# Fitting an antibody Fv to a bacterial GNAT-family acetyltransferase

This site on a bacterial GNAT-family acetyltransferase mixes charged and nonpolar side chains across two helices and the C-terminal tail. A binder must cover the greasy patches without stranding polar groups away from water. Every structure and outcome here is a model's prediction, not a measurement.

Target: MSNTARLTLSTPRLELVAATLEHICAEMEAPERLASLLNAQVEPGWPPGEYDRDAMEFFRERLQENRRESVGWYSWYAIQRASPVNPSILIGAGGYFGPPNETGEVEIGFSVMPGWQRLGYATEIAHALIEHAFADMRVKTVIAHAACGNVASRNVLEKCGFREVERDDSPDTRCFEIRRSEP

Starting Fv: VH: EVQLVESGAEVKKPGSSVKVSCMASGGSINDYAFSWVRQAPGQGLEWMGGILAKYLLTNYAQKFQGRVTITADASTSTVYMELSSLRSEDTAVYYCARSPNELATLDDVKGMGVWGQGTTVTVSS VL: QSALTQPASLSGSPGQSITISCSGSSSDDGDLDSVSWYQQHPGKAPKLIIYDDSKRPSGVSDRLSGSKSGTTASLTISGLQAEDEADYYCSSKEALLRFVFGGGTKLTVL

H: and L: mark the binder's heavy and light chains, and unprefixed residues are the target's. Numbering is sequential along each chain. Each mutant is built on, and compared with, the incumbent: the best design so far.

## H:Glu102→Pro + H:Leu103→Met

In CDR-H3, H:Glu102 grazes His127, while H:Leu103 packs against His127 and Glu131. With proline and methionine installed, the binder is predicted to be far inferior. No reliable pose emerges. Proline may distort the loop, but the two mutations cannot be separated.

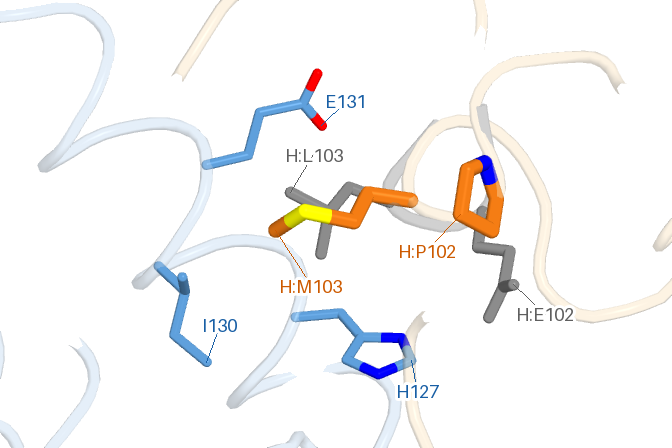
H:Glu102→Pro + H:Leu103→Met near His127 and Glu131, with old side chains gray, new ones orange and target residues blue. In every panel, a dashed line is a polar contact in that particular model; a bond that most other predictions lack is treated as absent in the text.

## H:Tyr55→Trp + H:Asp107→Asn

H:Tyr55, in CDR-H2, hydrogen-bonds to Glu131 and packs against it, Phe134 and Ala135. H:Asp107, in CDR-H3, skims Pro12. The mutant is predicted to associate more readily and becomes the incumbent.

H:Trp55 touches only Glu131, but H:Asn107 packs on Pro12 and His127 and hydrogen-bonds to His127. The pose shifts: H:Asn101 and H:Leu103 lose their contacts, while H:Leu106 gains Ile130 and a backbone hydrogen bond to Glu131. Removing a negative charge near this acidic helix plausibly helps.

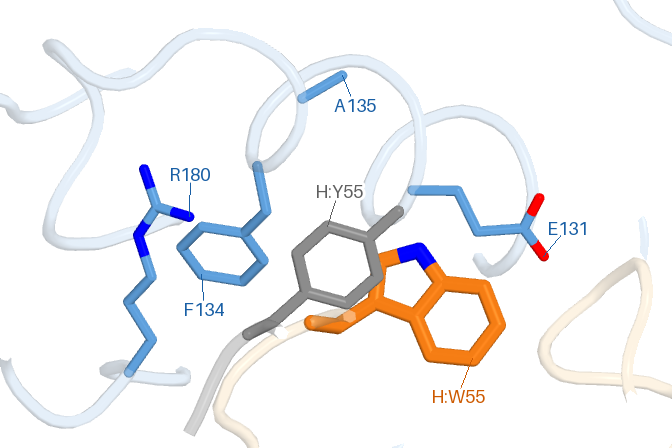
H:Tyr55→Trp beside Glu131, Phe134 and Ala135.

## H:Leu106→Ala + L:Glu94→Tyr

H:Leu106 lies against His127, Ile130 and Glu131; L:Glu94, in CDR-L3, brushes Lys159. Carrying alanine and tyrosine, the modelled complex appears far less stable and has no dependable pose. Shortening the leucine probably sacrifices packing, though the tyrosine may also contribute.

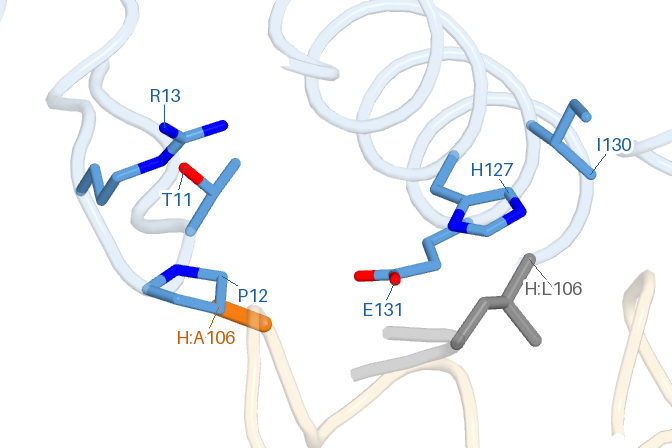
H:Leu106→Ala, laid onto the earlier design's pose, near His127, Ile130 and Glu131.

## H:Ala104→Arg + H:Asn107→Arg

H:Ala104 just reaches Glu131, and H:Asn107 engages Pro12 and His127. For the double-arginine mutant, predicted binding strength shrinks sharply, leaving the pose uncertain. Positive charge might seem to suit an acidic helix, but arginine may be too long for position 107.

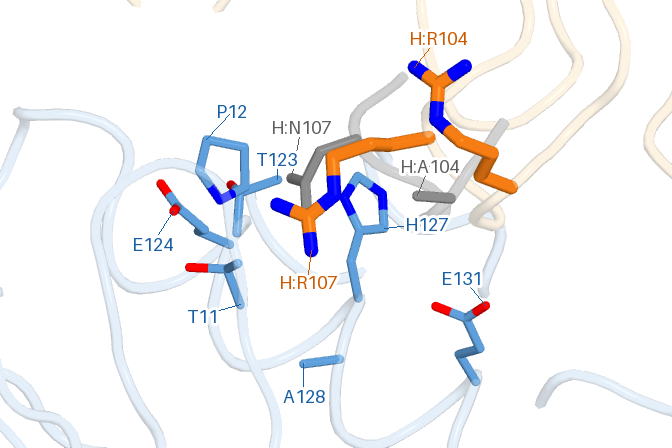
H:Ala104→Arg + H:Asn107→Arg near Pro12, Glu124, His127 and Glu131.

## L:Asp29→Asn + L:Leu96→Val

L:Asp29, in CDR-L1, forms a salt bridge with Lys159. L:Leu96 makes a backbone-to-backbone hydrogen bond with Lys159 and packs on Cys160. The prediction is a large regression, without a trustworthy pose. Asparagine cannot form the salt bridge and valine has less reach; either could matter.

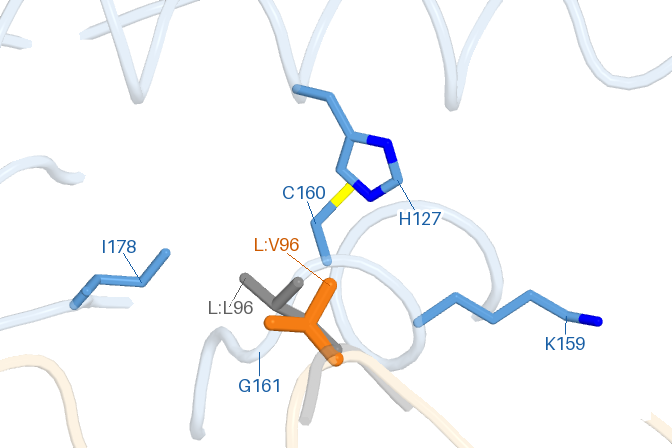
L:Leu96→Val beside Lys159 and Cys160.

## H:Trp55→Tyr + H:Val109→Ile

H:Trp55 rests on Glu131, while H:Val109 has no steady target contact. With tyrosine restored and isoleucine installed, the binder is predicted to be superior, and both are carried forward.

H:Tyr55 recovers its Glu131 hydrogen bond and its packing on Phe134 and Ala135, although H:Leu56 loses touch with Arg180. H:Ile109 stays off the target. Tyrosine's hydroxyl and ring likely suit this mixed patch, suggesting that the earlier gain came from H:Asn107, though neither is tested alone.

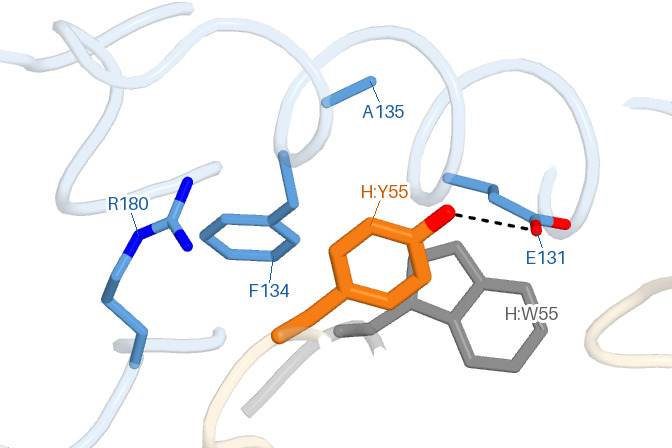
H:Trp55→Tyr beside Glu131, Phe134 and Ala135.

## H:Tyr55→Leu + L:Leu96→Trp

H:Tyr55 spans Glu131, Phe134 and Ala135; L:Leu96 holds Lys159 and Cys160. This mutant is expected to associate far less readily.

H:Leu55 gains a backbone hydrogen bond to Arg180 but gives up Ala135 and the Glu131 hydrogen bond, and H:Leu56 loses one bond to Ser181. L:Trp96 keeps the old contacts and adds His127. The extra contacts apparently cannot repay the losses.

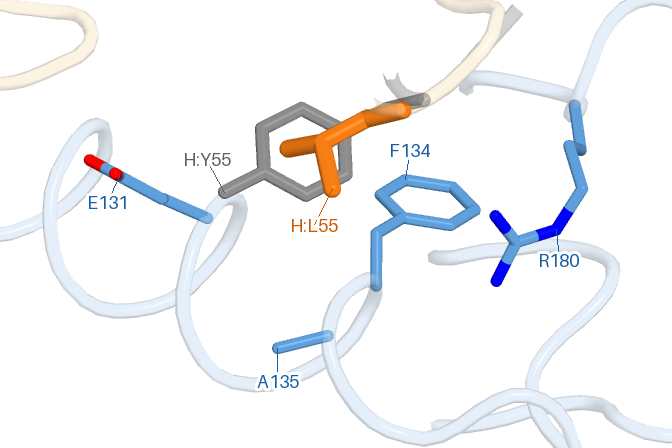
H:Tyr55→Leu near Glu131, Phe134 and Arg180.

## H:Asn59→Gly + L:Ala95→Gln

H:Asn59 lightly touches Gly161, and L:Ala95 packs on Lys159. Carrying glycine and glutamine, the computed complex appears much less stable, with no settled pose. Glycine may loosen CDR-H2, or glutamine may crowd Lys159.

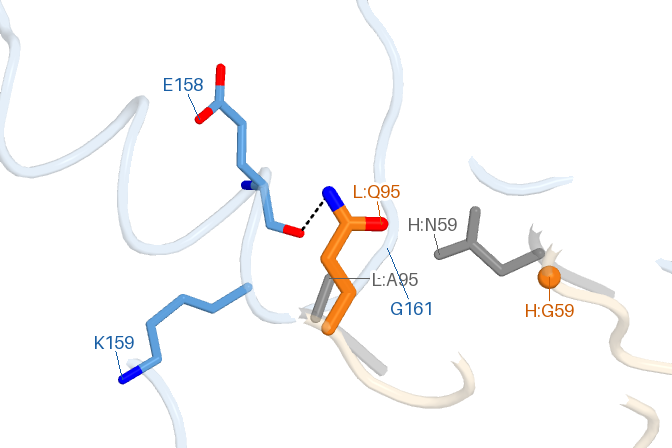
H:Asn59→Gly + L:Ala95→Gln near Glu158, Lys159 and Gly161.

## L:Glu94→Trp + L:Ala95→Arg

Both old residues meet Lys159, L:Glu94 only faintly. For the tryptophan-arginine mutant, predicted binding strength drops steeply, and no convincing pose is found. Adding bulk while swapping negative charge for positive beside a lysine is a plausible cause.

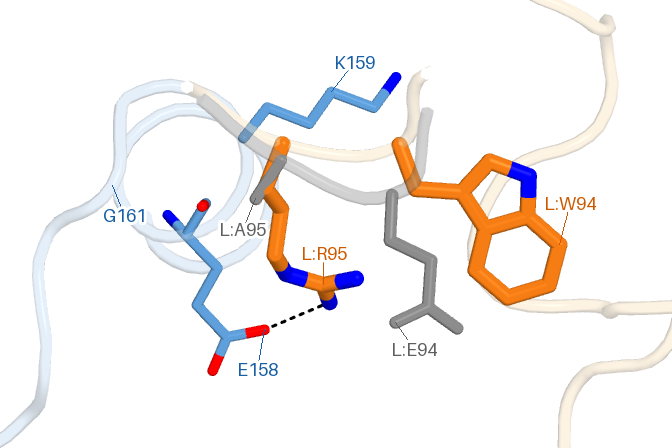
L:Glu94→Trp + L:Ala95→Arg near Glu158 and Lys159.

## H:Glu102→Pro + H:Asn107→Phe

H:Glu102 now has no lasting target contact; H:Asn107 packs on Pro12 and hydrogen-bonds to His127. The model shows a major regression and cannot place the binder reliably. Phenylalanine's side chain cannot make that bond, and proline may again strain the loop.

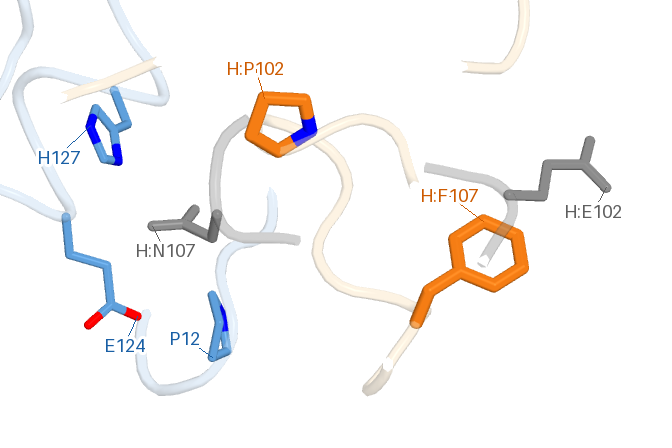
H:Glu102→Pro + H:Asn107→Phe, laid onto the earlier design's pose, near Pro12 and His127.

## H:Tyr55→Arg + H:Leu57→Ile

H:Tyr55 bonds to Glu131, and neighboring H:Leu57 packs on Phe134 and Arg180. With arginine and isoleucine installed, the binder is predicted to be greatly inferior.

H:Arg55 keeps Phe134 and Ala135 and gains a backbone hydrogen bond to Arg180, but abandons Glu131 despite their opposite charges. H:Ile57 retains only Phe134. Ser181 loses a bond with H:Leu56 and gains one with framework H:Ile70. Losing Glu131 probably contributes.

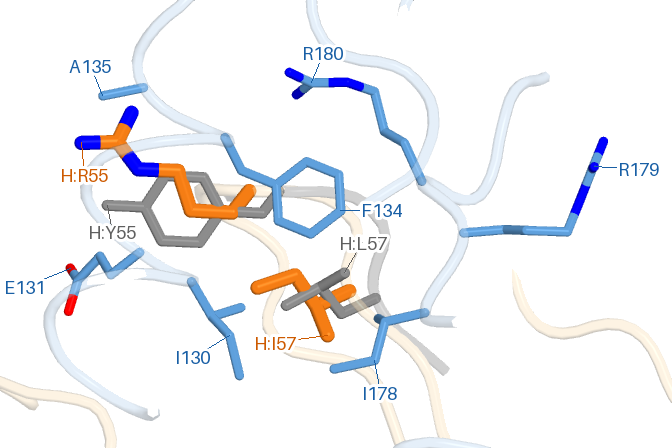
H:Tyr55→Arg + H:Leu57→Ile near Glu131, Phe134 and Arg180.

## H:Thr105→Arg + L:Ala95→Val

H:Thr105 grazes Glu131, and L:Ala95 sits against Lys159. The arginine-valine mutant is predicted to associate much less readily, and its pose is unresolved. Every enlargement of L:Ala95 has fared badly, hinting at tight space, though each has a partner mutation.

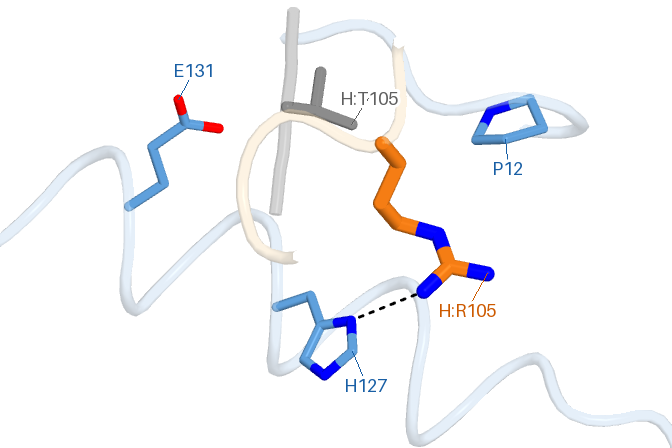
H:Thr105→Arg near His127 and Glu131.

## H:Leu56→Phe + L:Leu96→Val

H:Leu56 makes two backbone hydrogen bonds with Ser181 and packs on Ser181 and Pro183; L:Leu96 meets Lys159 and Cys160. Carrying phenylalanine and valine, the modelled complex appears far less stable.

H:Phe56 keeps both bonds and packs on Arg180 and Pro183. L:Val96 keeps the old contacts and adds His127, and the L:Asp29 salt bridge reappears. These contacts do not explain the decline.

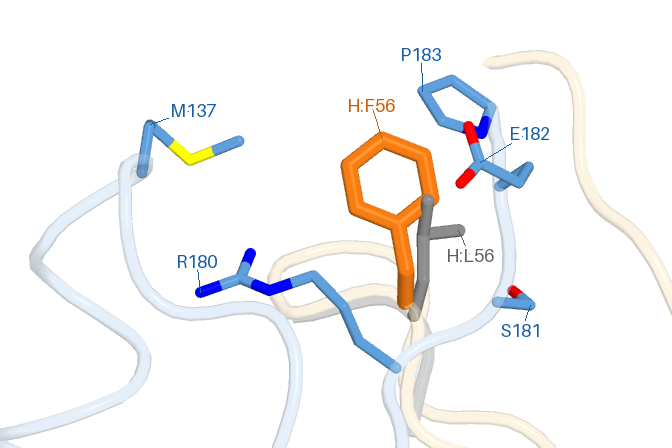
H:Leu56→Phe beside Arg180, Ser181 and Pro183.

## H:Leu56→Gln + L:Leu96→Asp

The two leucines cover Ser181 and Pro183, and Cys160, respectively. For the glutamine-aspartate mutant, predicted binding strength falls greatly.

H:Gln56 loses Pro183 and one Ser181 bond, while H:Tyr55 loses its Glu131 hydrogen bond. L:Asp96 gains a hydrogen bond to His127, but stripping water from a carboxylate may cost more than that returns.

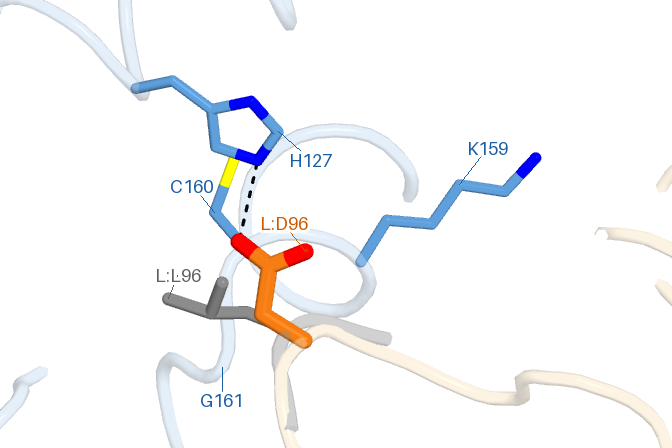
L:Leu96→Asp near His127, Lys159 and Cys160.

## H:Ala104→Lys + H:Asn107→Ser

H:Ala104 skims Glu131, while H:Asn107 contacts Pro12 and His127. The prediction is an improvement, making this mutant the incumbent.

H:Ser107 preserves both the packing and the hydrogen bond, and H:Lys104 still only skims Glu131, so contacts leave the gain unexplained. Serine may fit more easily, or lysine may attract the acidic helix from a distance. If charge helps, the double-arginine result may reflect crowding at 107.

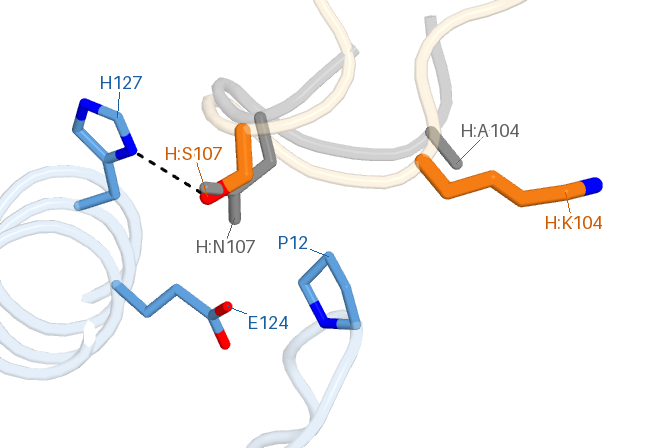
H:Ala104→Lys + H:Asn107→Ser near Pro12, Glu124 and His127.

## H:Leu56→Trp + L:Leu96→Ile

H:Leu56 lies along Ser181 and Pro183, and L:Leu96 against Lys159 and Cys160. With tryptophan and isoleucine installed, the binder is predicted to be far inferior, with no credible pose. Larger, branched-near-the-backbone and polar replacements have all fared poorly at these positions, perhaps because leucine's shape fits best.

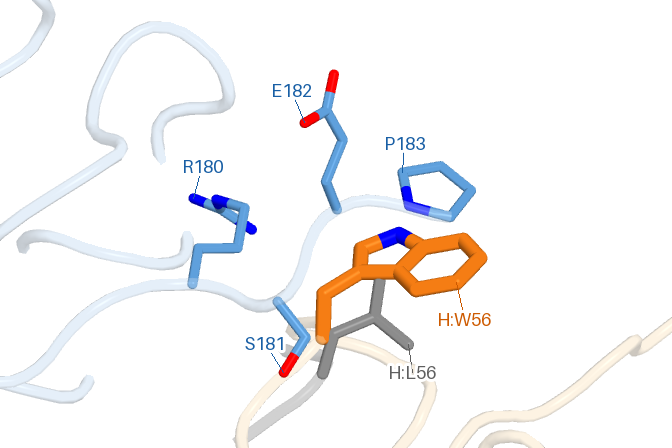
H:Leu56→Trp beside Arg180, Ser181 and Pro183.

## What this target wants

The best design carries H:Ala104→Lys + H:Asp107→Ser + H:Val109→Ile relative to the start. It is predicted to bind far better, with a confidently modelled interface.

Final Fv: VH: EVQLVESGAEVKKPGSSVKVSCMASGGSINDYAFSWVRQAPGQGLEWMGGILAKYLLTNYAQKFQGRVTITADASTSTVYMELSSLRSEDTAVYYCARSPNELKTLSDIKGMGVWGQGTTVTVSS VL: QSALTQPASLSGSPGQSITISCSGSSSDDGDLDSVSWYQQHPGKAPKLIIYDDSKRPSGVSDRLSGSKSGTTASLTISGLQAEDEADYYCSSKEALLRFVFGGGTKLTVL

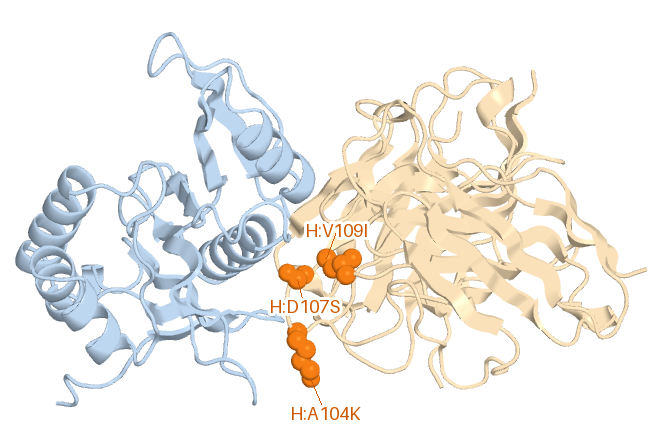
The whole final complex, with the target pale blue, the binder pale orange and side chains that differ from the start as orange spheres.

Because mutations come in pairs, individual preferences remain inferences. In CDR-H2, the predictions favor H:Tyr55, whose hydroxyl can serve Glu131 while its ring covers Phe134 and Ala135. They also favor H:Leu56 along the tail, with its backbone bonded to Ser181, and H:Leu57 on Phe134.

In CDR-H3, they favor hydrophobic H:Leu106 against His127, Ile130 and Glu131, and a small, neutral hydrogen-bonding residue at H:107 for Pro12 and His127. H:Lys104 and H:Ile109 accompany gains without forming firm contacts. In CDR-L3, they favor small L:Ala95 against Lys159, and L:Leu96 packing on Cys160 while its backbone bonds to Lys159.

They disfavor proline at H:102, bulk at H:107 or L:94–95, and replacing the interface leucines, even when a replacement adds contacts.